Swapping residues in an antibody Fv against probable cold shock protein A

Target, probable cold shock protein A: MPQGTVKWFNAEKGFGFIAPEDGSADVFVHYTEIQGTGFRTLEENQKVEFEIGHSPKGPQATGVRSL

Starting binder, numbered sequentially along its heavy and light chains: VH: QVQLPESGPRLVKPSETLSLTCSVSGEFSNVKFIIDTWIRQHPGKGLEWIGNIEDYGVTFYSPSLKTRLTISIDTSKNQFYLRLNSATAADTAVYYCARVGYGESPELSELTKETVWGQGTTVTVSS VL: DIVMTQSPLSLPVTPGEPASISCRSSQSLLLSDGLNFLDWYLQKPGQSPQLLIYLASNRASGVPDRFSGSGSGTYFTLKISRVEAEDVGVYYCMQSFSKPDTFGQGTKVEIK

This is the structural model for those sequences.
Amino acid sequence: MPQGTVKWFNAEKGFGFIAPEDGSADVFVHYTEIQGTGFRTLEENQKVEFEIGHSPKGPQATGVRSL
Amino acid sequence: QVQLPESGPRLVKPSETLSLTCSVSGEFSNVKFIIDTWIRQHPGKGLEWIGNIEDYGVTFYSPSLKTRLTISIDTSKNQFYLRLNSATAADTAVYYCARVGYGESPELSELTKETVWGQGTTVTVSS
Amino acid sequence: DIVMTQSPLSLPVTPGEPASISCRSSQSLLLSDGLNFLDWYLQKPGQSPQLLIYLASNRASGVPDRFSGSGSGTYFTLKISRVEAEDVGVYYCMQSFSKPDTFGQGTKVEIK
């Protein structure tokens, strides 16, 4: 599964971007794709593992979990 | 280019439902998150946000209108809608739809925002 | 609700001279990552509002570089370095940090 670092995440808007570790283009993440218990949010520089999903606006991160 | 056509005056009788449609044509560049918004402007007054519907279906309504307001979307038609029940003279205003898009600058990897507004629909609530 | 307060409410200007509009919010609009969810709009006479500045300091596409935004937290400024006749209209700040989104009262800019 792809890994990356959370570049930015806005808890009020519920979205952000992940920088993949392989240097490919940043990937959009919506809070509904964050896995785990409790509050669905991410922190800047947090390490994550995710899958690449598709949307009408292009690729997005799915199944995002903390490492 | 995104365009949000809606035009022409609209007369609504008190107690009836005000219904507006915003049709969206074109696409934003590099946008990943969309917020479809309704704003109104009473005669001679400033702008008032009345509500929106976000990507993934979350709606937010102005507290003063929440009990009468419904905002919805039909993604297959690229349209979003305003319904305001139990209209009164206080609802007389120009109603704007707007599409807000967030994305990331490809060169700078910075958050970007684009917004396009419709031309506005004059709604008069009168007997 | 976050209250947005603009100053001045009326701003007569001479073409070619600078202009400045301030906006204060009742709560901070700053996230921990340095982003301020404050926009500036211009509504020219008879037109829909148009976005000038987003996230406090970024010019929207097609907006001339004579427009600039600055500020953080609770105090923000829009500056026009050299006012032109086409810049007349009502300027609004707006916060999108917390629902409901709220606008300032507007600043009417007109040629004196």

Every structure and binding outcome here is a computed prediction, not a measurement.

Q: In the starting template, heavy Y56 contacts target F28 and H30 and hydrogen-bonds to Q60, heavy Y102 meets target F15, and light L35 has no stable partner. Do heavy Y56T, heavy Y102M and light L35Y enhance affinity?

A: No, predicted affinity is greatly diminished. The design cannot be placed reliably. Losing two rings that face target aromatics may be responsible.

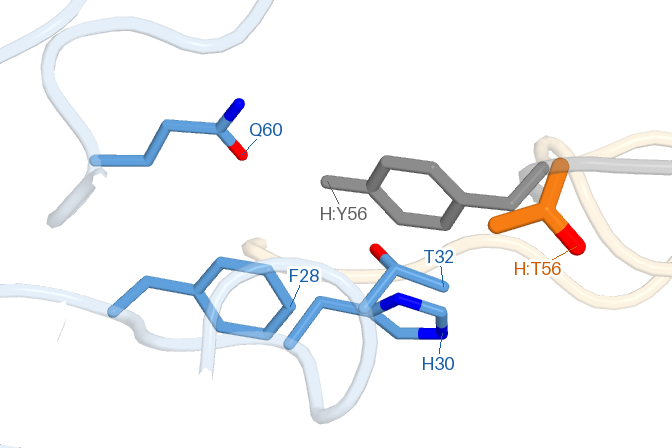
Heavy Y56T overlaid on the template's pose, with the old side chain gray, the new orange, and target F28, H30 and Q60 blue. Each close-up shows one of several predicted models, with close polar atoms joined by dashes; the discussion ignores those that don't recur across predictions.

Q: Heavy S109 hydrogen-bonds to target K7. Does heavy S109I improve binding?

A: No, it makes predicted binding worse. The pose is uncertain, but branched isoleucine may be too bulky here.

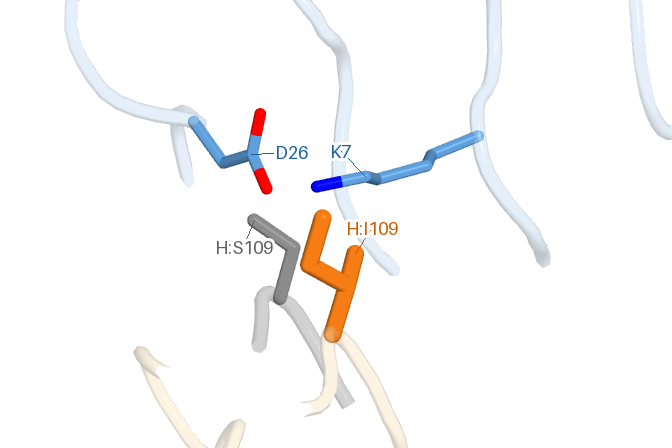
Heavy S109I with target K7 and D26.

Q: Heavy K32 lies against target F17 and F28 and hydrogen-bonds to K57's backbone. Heavy Y102 meets target F15, and light L31 meets target N10. Would heavy K32L, heavy Y102Q and light L31I make the binder better?

A: Probably not; it looks far worse in the model. Without a dependable pose, contacts cannot explain the loss.

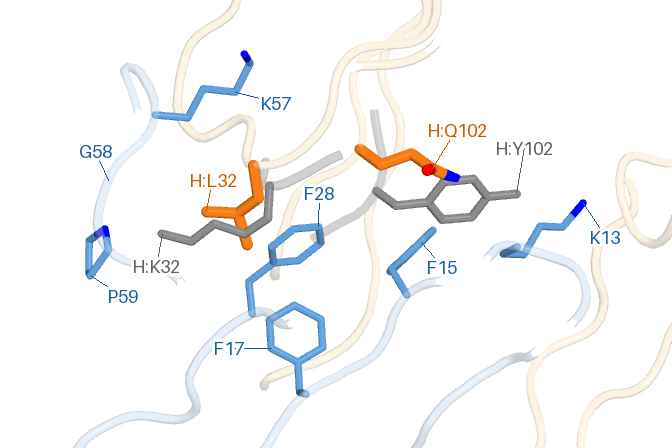
Heavy K32L and Y102Q with target F15, F17, F28 and K57.

Q: Light S96 hydrogen-bonds through its backbone to target K13. Is there any binding benefit from light S96E?

A: Yes, a predicted benefit, and this design becomes the template. Glutamate keeps the backbone bond, rests against target K13 and forms a salt bridge with it. Pairing opposite charges likely explains the gain.

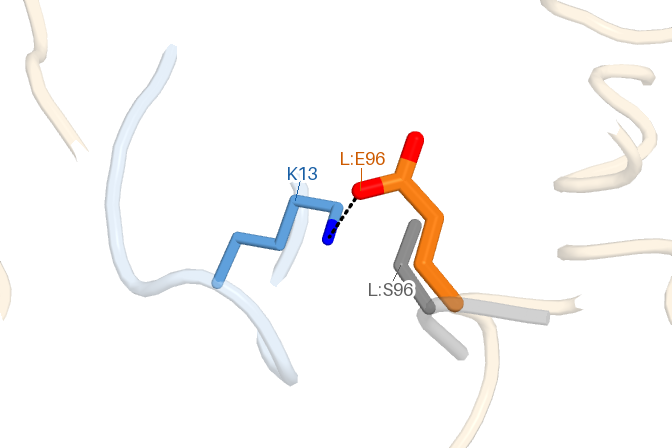
Light S96E with target K13.

Q: Heavy F33 contacts target F15, F28 and H30. Heavy E104 salt-bridges to target K7 and touches F17 and the similarly charged D26. Light K99 grazes target E12. Are heavy F33L, heavy E104L and light K99A likely to hurt the interaction?

A: No, they are predicted to help greatly, and all three enter the template. Heavy L33 retains target F15 and F28, heavy L104 retains target F17 and D26, and light A99 skims target K13. Elsewhere, heavy E54 and V58 gain target H30 and Y31, respectively, while light E96 loses its salt bridge. Relieving repulsion from target D26 may contribute, though no swap is tested alone.

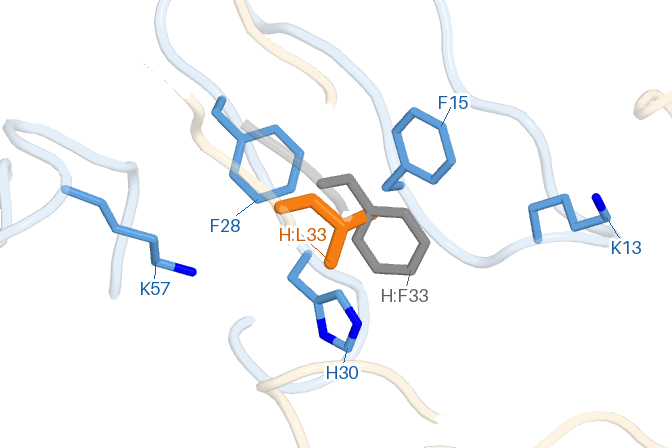
Heavy F33L with target F15, F28 and H30.

Q: Heavy L33 contacts target F15 and F28, heavy V58 meets target Y31, and heavy G103 brushes target F17. Do heavy L33I, V58M and G103K enhance affinity?

A: No, predicted affinity falls sharply. Heavy I33 and M58 keep their partners, but heavy K103 finds no lasting one. Light F97 and S98 lose hydrogen bonds to target N10 and E12, suggesting a disturbed fit across the interface.

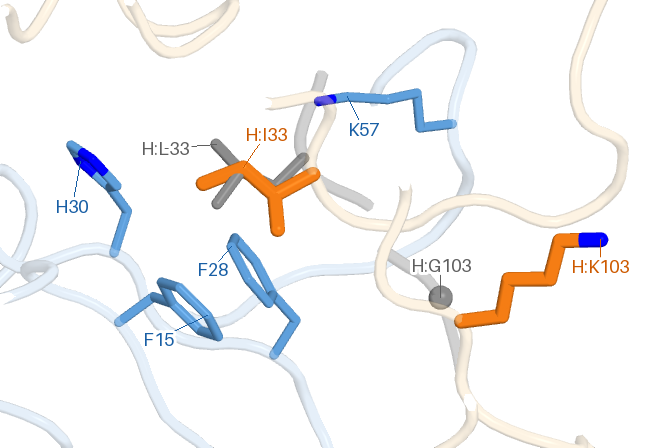
Heavy L33I and G103K with target F15, F28, H30 and K57.

Q: Light S32 sits at the edge of contact with target W8 and E44. Does light S32R improve binding?

A: No, it is predicted to be roughly neutral, so the template stays. Arginine reaches both residues more fully but approaches the positive target K7, perhaps cancelling the gain.

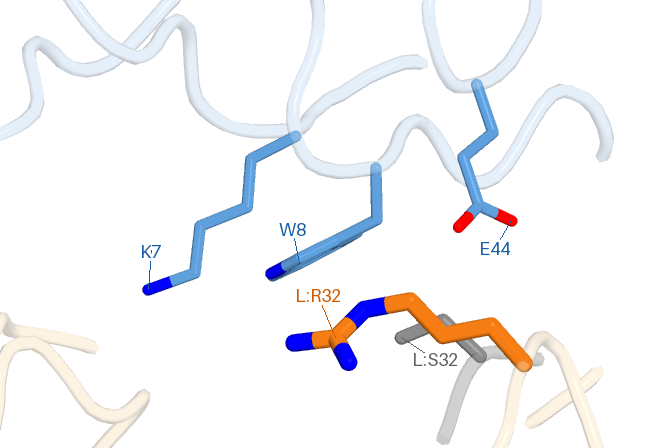
Light S32R with target K7, W8 and E44.

Q: Heavy V58 meets target Y31, heavy G103 grazes target F17, and light S32 brushes target W8 and E44. Would heavy V58Y, heavy G103V and light S32W make the binder better?

A: Probably not; the prediction is far worse. No reliable pose emerges. Each swap adds bulk, so crowding is one possibility.

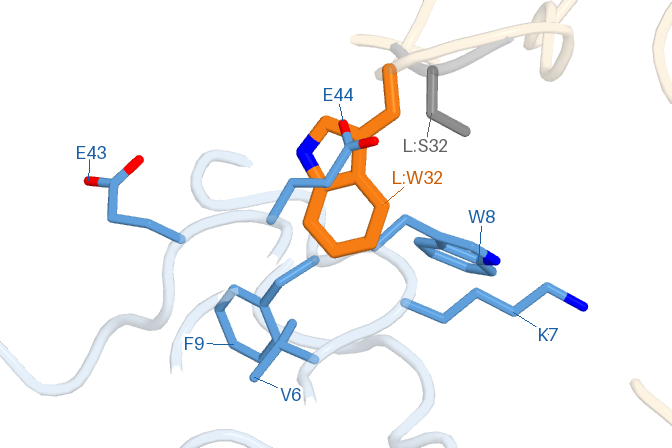
Light S32W overlaid on the template's pose, with target K7, W8 and E44.

Q: Heavy V100 makes no consistent target contact. Is there any binding benefit from heavy V100T?

A: None; it is a predicted liability. Threonine also stays clear of the target, so contacts do not explain the result.

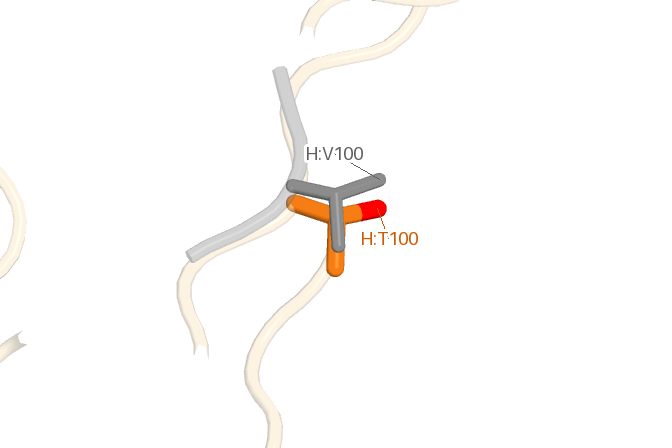
Heavy V100T, with no target residue near enough to draw.

Q: Heavy D55 salt-bridges to target K57, light L35 rests against target W8, and light D101 salt-bridges to target K13. Are heavy D55Y, light L35K and light D101E likely to hurt the interaction?

A: Yes, they are predicted to hurt it badly. The pose is unresolved, but removing an acid facing one lysine and putting charge beside a tryptophan could both be costly.

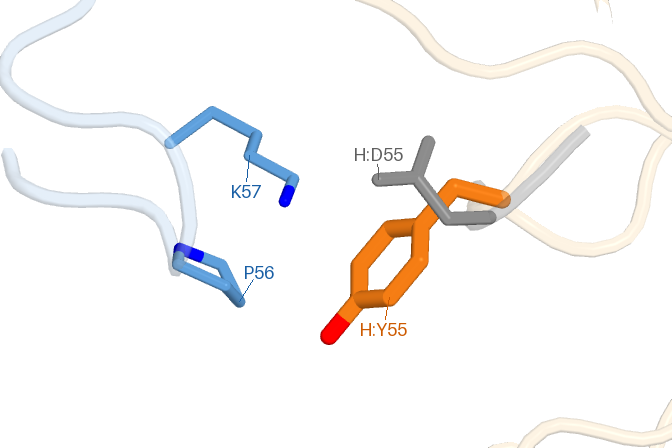
Heavy D55Y with target P56 and K57.

Q: Heavy V31 skims target K57, while the backbones of light E96 and F97 hydrogen-bond to target K13 and N10, respectively. Do heavy V31W, light E96Y and light F97H enhance affinity?

A: No, modelled affinity is much diminished. Heavy W31 and light Y96 preserve the earlier contacts, but light H97 loses its bond and only brushes target K13. Light L31 also leaves target W8 and F9, so rearranged light loops may underlie the decline.

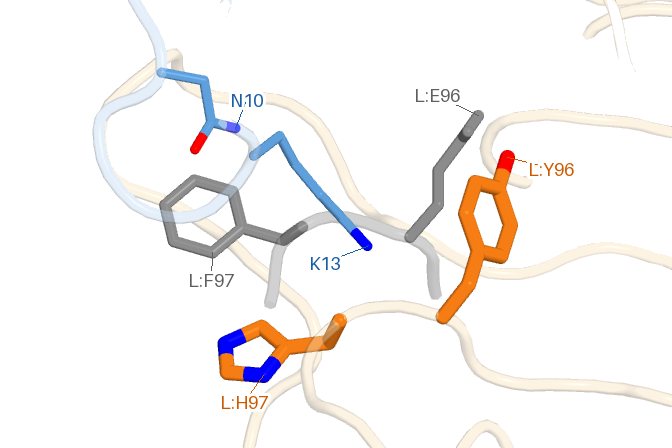
Light E96Y and F97H with target N10 and K13.

Q: Heavy K32 contacts target F28 and hydrogen-bonds to K57 and P59. The backbones of heavy S109 and light E96 bond to target K7 and K13, respectively. Do heavy K32D, heavy S109G and light E96S improve binding?

A: Yes, predicted binding improves, and this design becomes the template. Heavy D32 lies against target F17 and F28, with a backbone hydrogen bond to Q60. Heavy G109 grazes target K7 and D26, and the restored light S96 keeps its backbone bond. Shorter side chains may fit better, and the glutamate may be dispensable once its salt bridge is gone, but the credit belongs to the group.

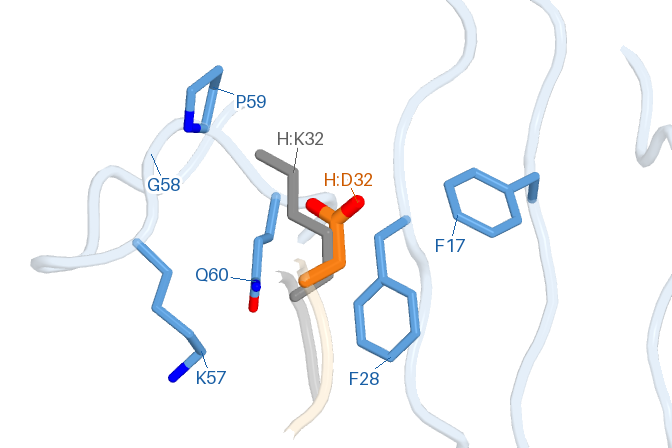
Heavy K32D with target F17, F28, K57 and Q60.

Q: Heavy D32 engages target F17, F28 and Q60, heavy L104 contacts target F17 and D26, and light D101 salt-bridges to target K13. Would heavy D32N, heavy L104S and light D101S make the binder better?

A: Probably not; the computed result is far worse. Heavy N32 keeps target F28, loses F17 and shifts its backbone bond to K57. Heavy S104 retains only target F17, and light S101 disengages. Thinner packing and the missing salt bridge are plausible causes.

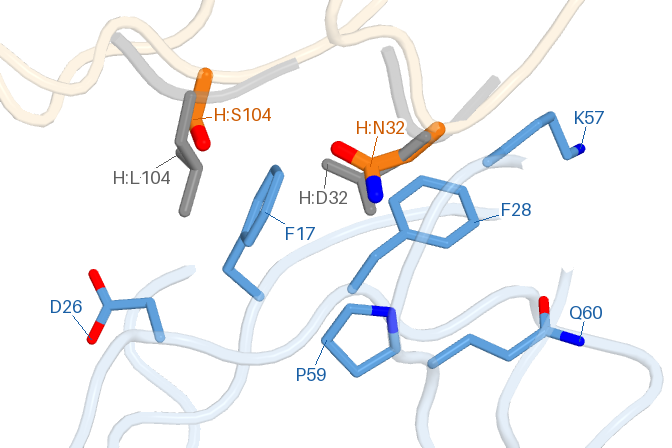
Heavy D32N and L104S with target F17, D26, F28, K57 and Q60.

Q: Heavy S29 has no stable partner, heavy Y56 contacts target F28 and H30 and hydrogen-bonds to Q60, and light S32 grazes target W8 and E44. Is there any benefit from heavy S29E, heavy Y56F and light S32R?

A: No predicted benefit and no harm, so none is kept. Heavy E29 stays unengaged, and light R32 again meets target W8 and E44 near K7. Heavy F56 loses the hydrogen bond but keeps its packing, suggesting the ring matters more than the hydroxyl.

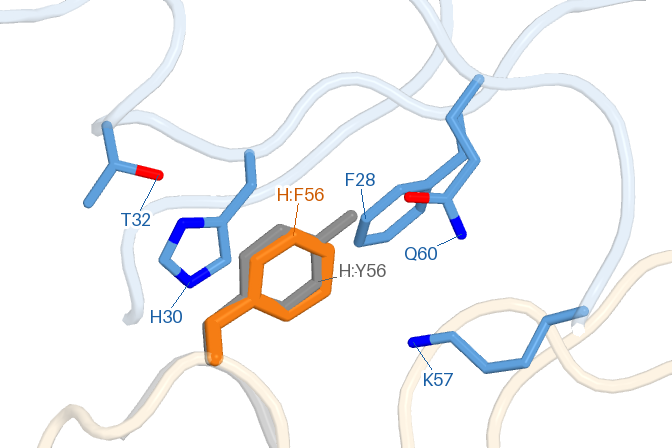
Heavy Y56F with target F28, H30 and Q60.

Q: Heavy V58 rests against target Y31. Is heavy V58T likely to hurt the interaction?

A: No, predicted binding stays about the same, and the template keeps valine. Threonine preserves the contact and adds a hydrogen bond to target Y31, which may only repay the cost of taking its hydroxyl out of water.

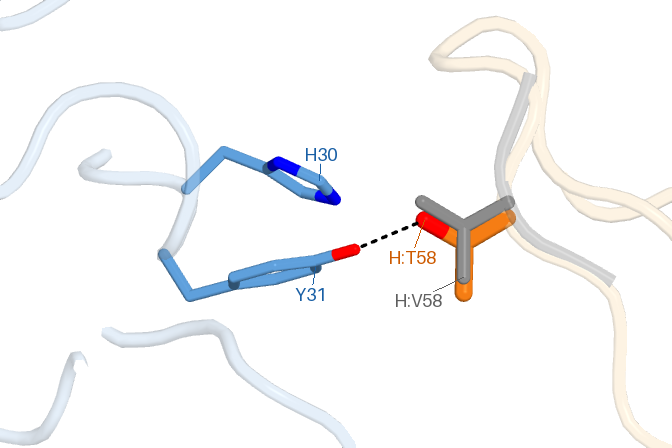
Heavy V58T with target H30 and Y31.

Q: Light L35 contacts target W8, light S96 bonds through its backbone to target K13, and light S98 touches and hydrogen-bonds to target E12. Do light L35S, S96D and S98K enhance affinity?

A: No, predicted affinity is diminished. Light D96 keeps its backbone bond, but light S35 leaves target W8, as does light F37, and light K98 touches target E12 without bonding. New polar contacts from light S32 and D33 apparently fail to compensate.

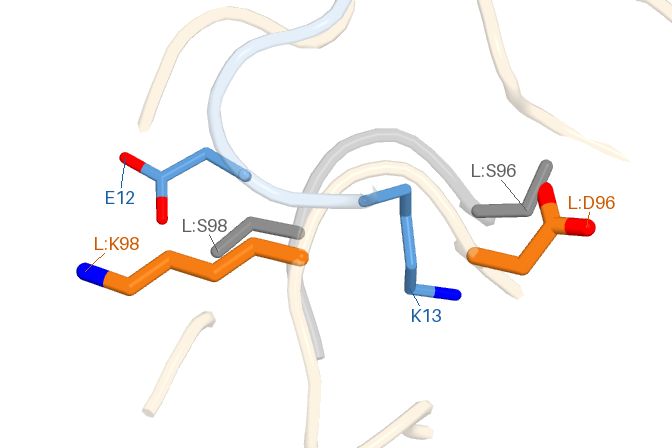
Light S98K and S96D with target E12 and K13.

The best design carries heavy K32D, F33L, E104L and S109G with light K99A, and is predicted to bind far better than the start, with a confidently modelled interface.

Final sequence: VH: QVQLPESGPRLVKPSETLSLTCSVSGEFSNVDLIIDTWIRQHPGKGLEWIGNIEDYGVTFYSPSLKTRLTISIDTSKNQFYLRLNSATAADTAVYYCARVGYGLSPELGELTKETVWGQGTTVTVSS VL: DIVMTQSPLSLPVTPGEPASISCRSSQSLLLSDGLNFLDWYLQKPGQSPQLLIYLASNRASGVPDRFSGSGSGTYFTLKISRVEAEDVGVYYCMQSFSAPDTFGQGTKVEIK

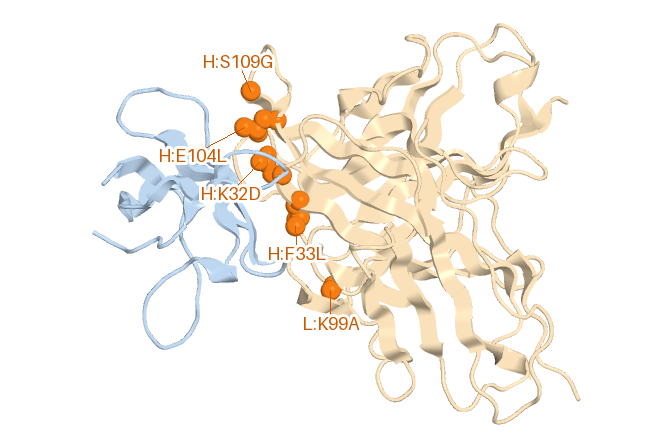
The final complex, with the target pale blue, the binder pale orange and side chains that differ from the start as orange spheres.

The predictions favor covering this target's exposed aromatics with leucines and rings. Heavy L33, Y56, Y102, L104 and L111 cover target F15, F17 and F28, while light L31, L35 and F37 surround target W8. Around these patches, they favor acids facing lysines, heavy D55 at target K57 and light D101 at target K13, plus hydrogen bonds from heavy E54, light F97's backbone and light S98 to target H30, N10 and E12. Short side chains appear to suit heavy 32 and 109 and light 99, though most of these preferences rest on grouped swaps.

The predictions argue against isoleucine at heavy 109 and threonine at heavy 100. More tentatively, they discourage enlarging heavy G103, placing like charges near target D26 or K7, and trading nonpolar cover on the aromatics for small polar side chains.